# Swaps in a minibinder against a Rho-GAP domain-containing protein

The target is a Rho-GAP domain-containing protein from Amniota.

Target sequence: GRAEEASGAAGSLSRTGTAVVAAAAPPPVQGRGARCLERAPGASGNSAAARKAFTLPDLTEQFSPPDIAPPLLIKILEAIEKKGLECATLYRSQGSSCIAELRQVLECELSTADFESVDVQTLSDALKRYLLDLPNPVIPLSVSSEMISIAQDLQNSEEYAHLLKKLIRSPNIPHQYWLTLQYLLKHFFRLCQISSKNLLNARSVAEIFSPLLFKFQILR

Starting binder: MSKKERKEAMRVLREQYYYALLRLIIEIAVTDGRERTKEEKEQIERDFRINKELVKQYKEAAQ

Structure prediction before any mutation:
């Protein structure tokens, strides 16, 4: 397990009470032949037509004590880990989910959500869309810009990780960003532990998630 | 090189750096709490050197 930088999170307070971040579940599907009428915009962000598809609250608005991560993110990742952790195509398949499929995950009522019944490809696409459509990236621009600014002065690889933690935990950054990043890193850790089955490793996870966690579109 | 070409080169270098940074962080996190093998230590050191070189190239392109 990771050293317990997570213990530093216990001091953060949210006074906004329990916020409902999920939309109500849509009514029953009116026609099966109508699914996937419109594909979700691509995650690349290089196409003018492939932009934000869902309006999500900022990370600071998604938590209420004692949450350790956004509740929607938790439900998505728990379902992926239950159904897809050993799947050889996890996260690497071309996103094919349509807006309607993604809405069932991203705008559902969490109290009634059953993500164990959602196929792994849809959960994967929903996770990527969730990260892309956040108003601010999980790794804030100020943190990523500062890393470029001073990276040449770093003496070793452990300083890189330490600096990132220091910057994202600064008093100017809401603690929810650190908690969310920690939760994601634990998920990546569990993926890499069974790389022999899911075929994911640090390289492939970084290839898939760096555009989403840094949001390359914002950095243009 | 035109201003447009310079901005595109800087964007590409920045994105390569962020990929390399996340890769390195994951490599460190996956091996945290145990003794790293020789191969793991060597891979982490290679990726650290790649990160530093990308930052150098980015800063040079920005001049």
């Amino acid at each position: 397990g990771r050293a317990e930088e997570a213990s530093g999170a216990a001091g953060s307070l949210s006074r906004t009470g329990t916020a409902v971040v999920a939309a109500a579940a849509p009514p029953p599907v009116q026609g099966r032949g109508a699914r996937c009428l419109e594909r979700a915009p691509g995650a690349s962000g290089n196409s003018a037509a492939a932009r934000k598809a869902f309006t999500l609250p900022d990370l600071t608005e998604q938590f209420s004590p004692p949450d350790i991560a956004p509740p929607l993110l938790i439900k998505i990742l728990e379902a992926i880990e239950k159904k897809g952790l050993e799947c050889a195509t996890l996260y690497r398949s071309q996103g094919s989910s349509c807006i309607a499929e993604l809405r069932q995950v991203l705008e559902c009522e969490l109290s009634t959500a059953d993500f164990e019944s959602v196929d792994v490809q849809t959960l994967s696409d929903a996770l990527k869309r969730y990260l892309l459509d956040l108003p601010n990236p999980v790794i804030p621009l100020s943190v990523s810009s500062e890393m470029i600014s001073i990276a040449q002065d770093l003496q070793n690889s452990e300083e890189y990780a330490h600096l990132l933690k220091k910057l994202i935990r600064s008093p100017n950054i809401p603690h929810q960003y650190w908690l969310t990043l920690q939760y994601l890193l634990k998920h990546f850790f569990r993926l890499c532990q069974i790389s022999s089955k899911n075929l994911l490793n640090a390289r492939s996870v970084a290839e898939i998630f760096s555009p989403l966690l840094f949001k390359f579109q914002i950095l243009r | 090189m035109s201003k447009k070409e310079r901005k595109e080169a800087m964007r590409v270098l920045r994105e390569q750096y962020y990929y390399a940074l996340l890769r390195l962080i994951i490599e460190i996190a996956v091996t945290d709490g145990r003794e790293r093998t020789k191969e793991e230590k060597e891979q982490i050191e290679r990726d650290f050197r790649i990160n530093k070189e990308l930052v150098k190239q980015y800063k040079e392109a920005a001049q």

All structures and binding outcomes here are computed predictions, not measurements.

## Y19Q

What happens when glutamine replaces tyrosine 19 in the binder's first helix?

Prediction: Affinity is modelled as higher than for the starting design. Both side chains rest against target A206 and E207, so those contacts don't explain the gain; a slimmer, more flexible residue may fit more easily. This candidate becomes the baseline, on which further swaps are made and judged.

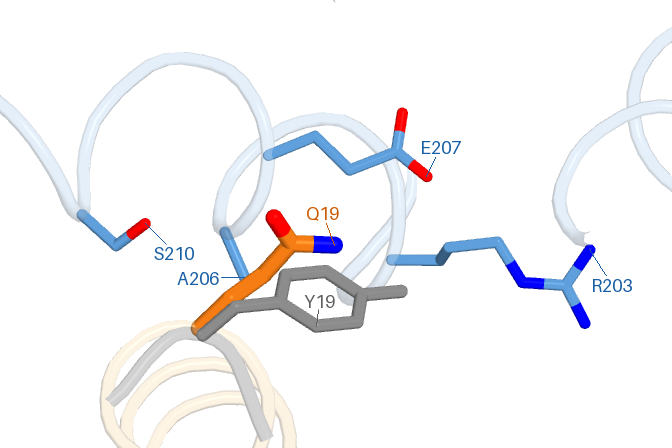
Y19Q beside target R203, A206, E207 and S210, with the old side chain gray, the new one orange and target residues blue. Each close-up shows one of several predicted models, with close polar atoms joined by dashes; the discussion ignores those that don't recur across predictions.

## E27S

How does serine compare with glutamate further along helix 1?

Prediction: The candidate has lower predicted affinity than the baseline. E27 lies against target A202, which serine hardly reaches. Lost reach or lost negative charge could be responsible, and E27 stays.

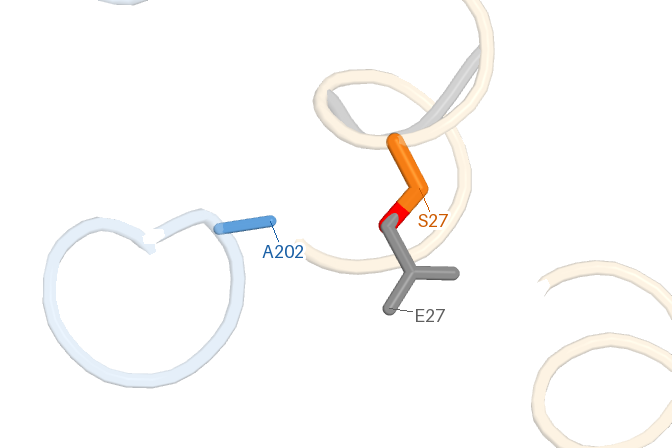
E27S next to target A202.

## F48S

What if phenylalanine 48 in helix 2 becomes serine?

Prediction: Binding is less likely, by the model. The ring spreads across target L154, Q155, N156, S157 and Y160, whereas serine only grazes S157 and Y160. This patch probably needs a broad side chain to cover it, and F48 is retained.

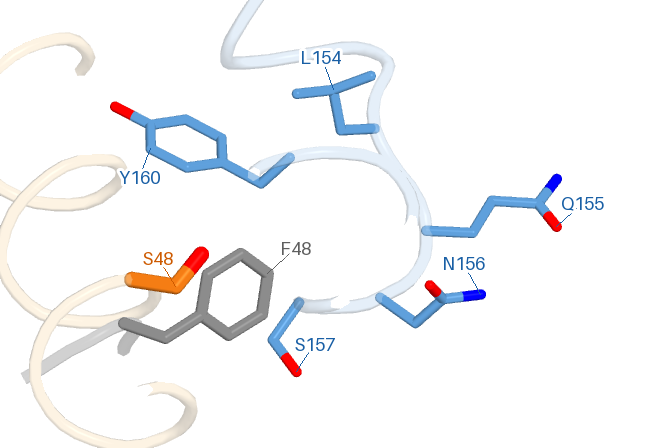
F48S with target L154, Q155, N156, S157 and Y160.

## E27D/R34K

What comes of pairing charge-preserving swaps in helix 1 and the binder's loop?

Prediction: Computed affinity is about the same. Aspartate scarcely reaches target A202, position 34 makes no lasting contact either way, and binder R36 loses its salt bridge to target E158. Since serine also withdrew from A202, charge may matter more than reach at 27, though R34K clouds the comparison. Neither swap is kept.

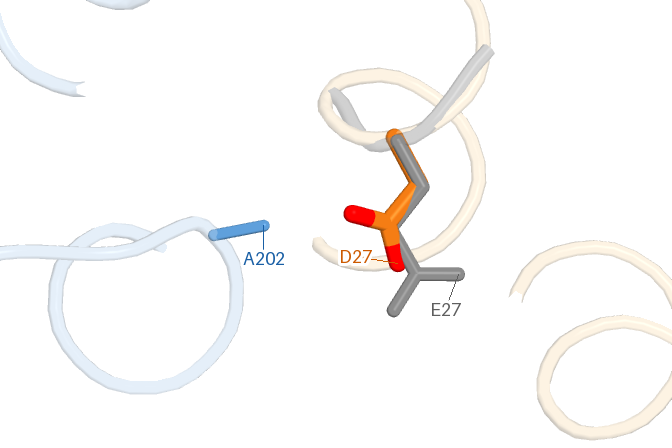
E27D next to target A202.

## A9L

Does leucine in place of alanine early in helix 1 make a difference?

Prediction: The model finds binding about as likely as before. Neither residue holds a contact with the target, so the extra hydrophobic surface seems to have nothing there to cover. The baseline stands.

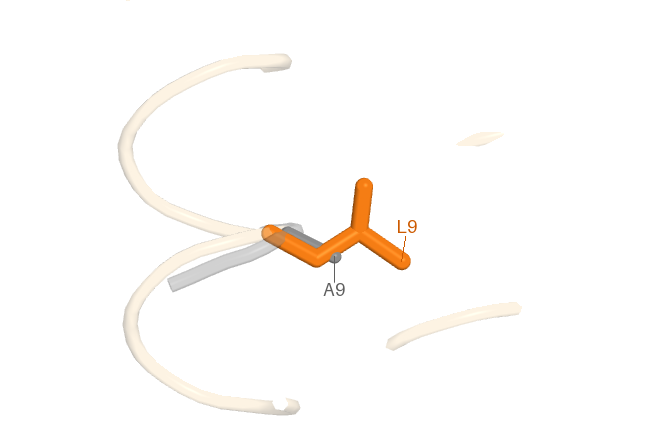
A9L, with no target residue near enough to draw.

## R14E/K59A

What follows from reversing a charge in helix 1 and removing one in helix 2?

Prediction: Expected affinity hardly moves. Position 14 leaves target I148 for F216 and Q217, and hydrogen-bonds to the backbone of Q217 and I218. Alanine 59 gives up lysine's hydrogen bond to the backbone of target S149. Gains and losses may cancel, and the pair is set aside.

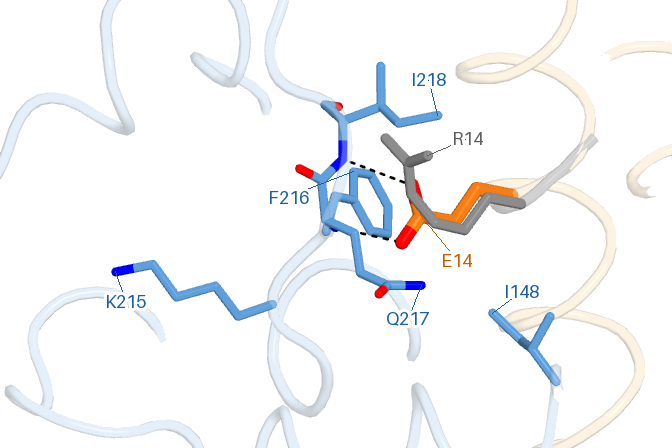
R14E among target I148, K215, F216, Q217 and I218.

## Q16I/Q19Y

How does helix 1 fare with isoleucine at 16 and tyrosine back at 19?

Prediction: Modelled affinity is far lower. Isoleucine meets target V21, where glutamine had no stable partner, and tyrosine lies against target P26 and E207 instead of A206 and E207. The earlier comparison at 19 suggests that tyrosine bears some of the cost, but isoleucine's share is unknown. Both glutamines stay.

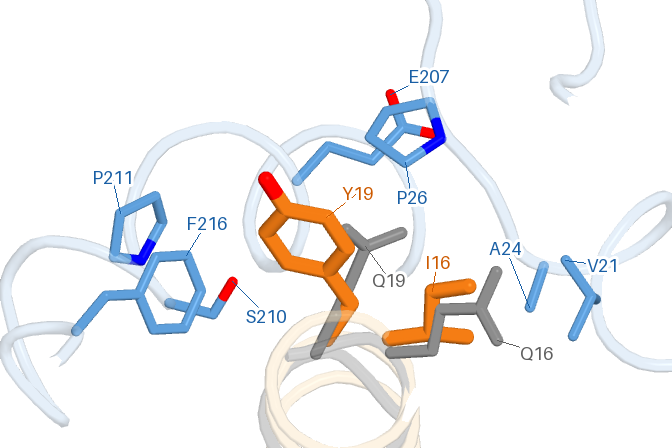
Q16I/Q19Y, with the old binder overlaid on the new pose, near target V21, A24, P26, E207, S210, P211 and F216.

## L24P

What does proline do in place of leucine 24 in helix 1?

Prediction: This candidate is much less likely to bind, by the model. Leucine touches target S157 and Y160, while proline keeps only Y160. The binder shifts, and its Y17 loses target I148 and Y160. Proline lacks the backbone NH that helical hydrogen bonding needs, so it probably distorts the helix. L24 remains.

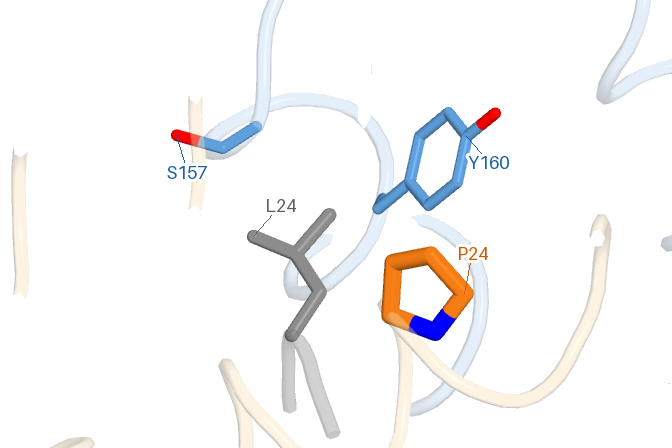
L24P beside target S157 and Y160.

## E15S/R23K

What if helix 1 takes serine at 15 and lysine at 23?

Prediction: There is little change in computed affinity. Serine drops glutamate's contact with target F216. Lysine still meets target A202 and R203, but without arginine's close approach of positive charge to R203. Eased repulsion might offset lost packing; the baseline is unchanged.

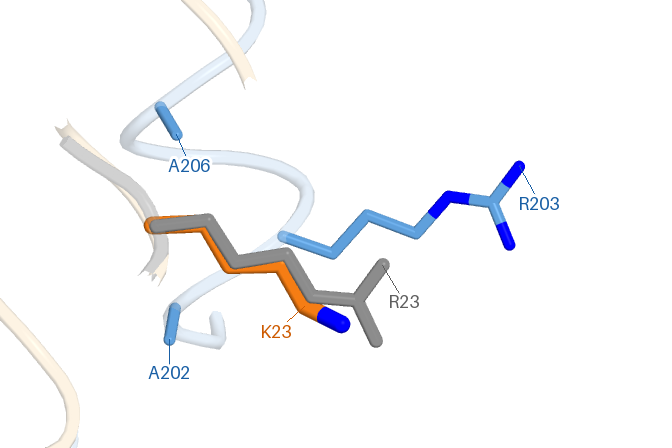
R23K with target A202, R203 and A206.

## L22F/R36P

How do phenylalanine in helix 1 and proline in the loop act together?

Prediction: Binding becomes far less likely in the model. L22 nestles among target A206, F209, S210 and L213, but phenylalanine sits at A202 and R203, with the binder docked differently. Proline forfeits the salt bridge to target E158 and only brushes K165. An oversized ring or a stiffened loop could be the cause, and both swaps are dropped.

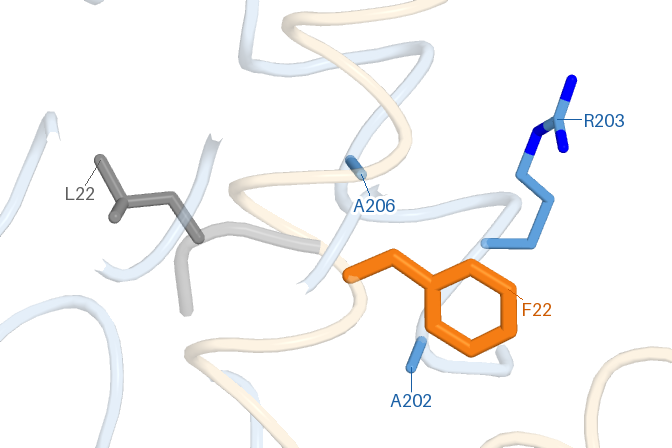
L22F, with the old binder overlaid on the new pose, near target A202, R203 and A206.

## I28M/K56R

What about methionine late in helix 1, with arginine in helix 2?

Prediction: The pair gives higher predicted affinity. Methionine keeps isoleucine's contacts with target S157 and A161 and adds E158. Arginine settles against target Q152, which lysine only skimmed. Longer reach may help at either site, though neither swap is tested alone. Both enter the baseline.

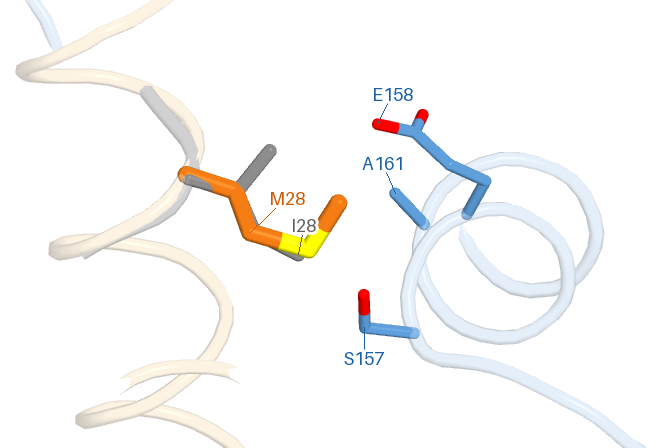
I28M beside target S157, E158 and A161.

## V30Q

What is the effect of glutamine for valine near the end of helix 1?

Prediction: Computed affinity is much lower. Valine sits against target F189 and C192, whereas glutamine finds no lasting partner and the binder adopts another pose. In this background, a polar amide seems a poor substitute at a hydrophobic patch. The baseline keeps valine.

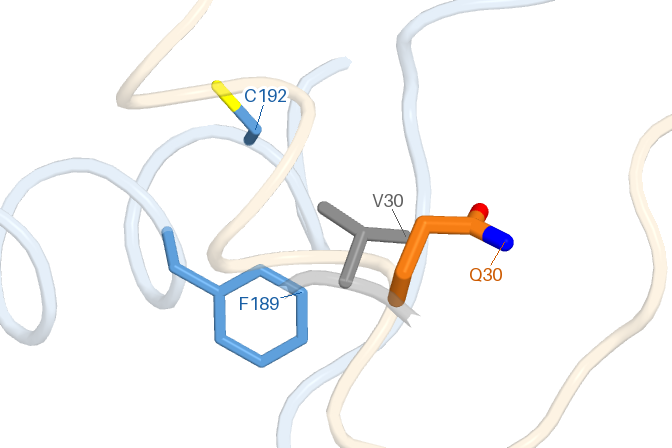
V30Q with target F189 and C192.

## R11K/Y18A

How does the model respond to lysine at 11 and alanine at 18, both in helix 1?

Prediction: It rates binding about equally likely. Lysine loses arginine's contacts with target I218 and R220, along with the like-charge approach to R220. Alanine still touches target F214 and F216, but loses I148 and tyrosine's hydrogen bond to S144. Either those contacts add little or reduced repulsion compensates. Neither swap is adopted.

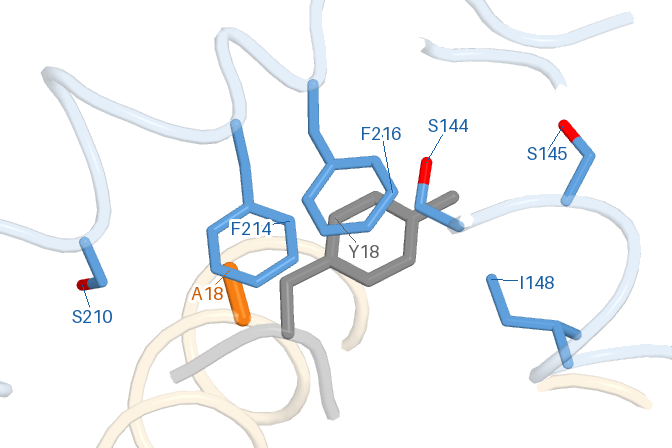
Y18A among target S144, S145, I148, S210, F214 and F216.

## V30Q/N51F

What happens when glutamine 30 comes with phenylalanine at 51 in helix 2?

Prediction: Modelled affinity is higher than the baseline's. Where asparagine touched only target Y160, the ring also covers I148 and A151, and glutamine now holds valine's place against target F189 and C192. V30Q alone fared much worse on this same baseline, so N51F accounts for the reversal, plausibly by anchoring the pose through hydrophobic packing. Whether glutamine itself helps is unknown. Both are carried forward.

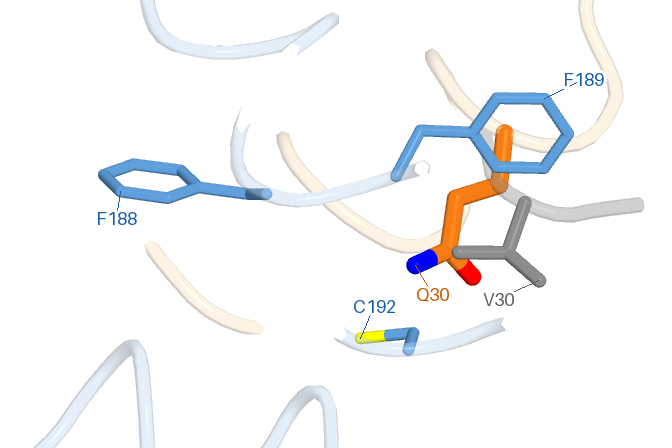
V30Q with target F188, F189 and C192.

## L22M

How does methionine compare with leucine 22 in helix 1?

Prediction: The two are about level in expected affinity. Methionine keeps target A206, S210 and L213 and trades F209 for F214. A flexible hydrophobic chain apparently fills the same hollow, and leucine stays.

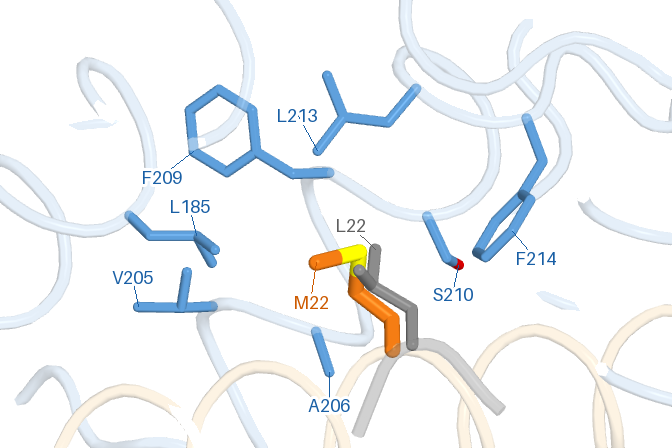
L22M among target L185, V205, A206, F209, S210, L213 and F214.

## Q19M

And what does methionine do at 19, one helical turn earlier?

Prediction: Affinity is essentially unchanged in the model. Both residues lie against target E207, which suggests that glutamine's advantage over tyrosine comes from shape or flexibility more than from its amide. Q19 is retained.

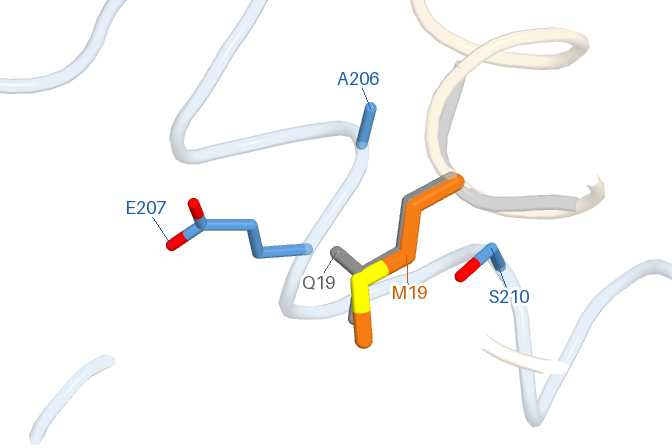
Q19M beside target A206, E207 and S210.

## L22I/K52L

What results from isoleucine at 22 in helix 1 and leucine at 52 in helix 2?

Prediction: By the model, this candidate is less likely to bind. The binder shifts, and isoleucine keeps target A206 but leaves F209, S210 and L213 for A202 and R203. Leucine 52 touches target L154, but loses A151 and lysine's hydrogen bond to the L154 backbone. Either isoleucine's branching near the backbone or that missing bond could be responsible. Neither swap is kept.

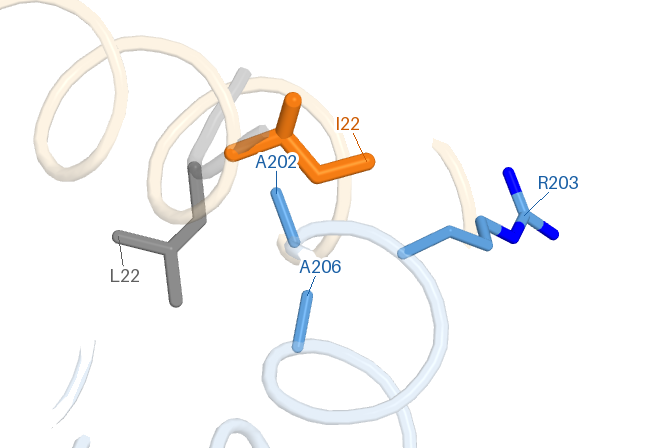
L22I, with the old binder overlaid on the new pose, near target A202, R203 and A206.

## Y19Q/I28M/V30Q/N51F/K56R

The best candidate carries these swaps. Its predicted affinity is far higher than the starting design's, and its interface is modelled with confidence.

Final binder: MSKKERKEAMRVLREQYYQALLRLIIEMAQTDGRERTKEEKEQIERDFRIFKELVRQYKEAAQ

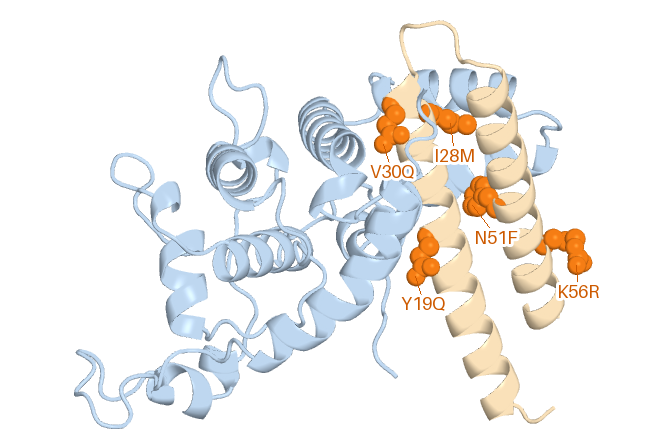
The final complex, with the target pale blue, the binder pale orange and side chains that differ from the start as orange spheres.

## What does this target want from a binder?

The predictions favor a hydrophobic face on helix 1, where binder L21, L22, I25 and I26 cover a target surface that includes M147, L185, F188, A206, F209 and L213. Leucine or methionine suits binder position 22, flexible glutamine or methionine suits 19, and an acidic residue may suit 27.

On helix 2, they favor aromatic rings at 48 and 51, both against target A151 and Y160. Binder M28 and R56 are favored as a pair, and K52 may be worth keeping for its hydrogen bond to the backbone of target L154.

In the binder, the predictions disfavor proline at 24, tyrosine at 19, serine at 27 or 48, and glutamine at 30 without F51. They also disfavor L22F/R36P and L22I/K52L, both of which displace residue 22 from its hollow beside target F209 and L213.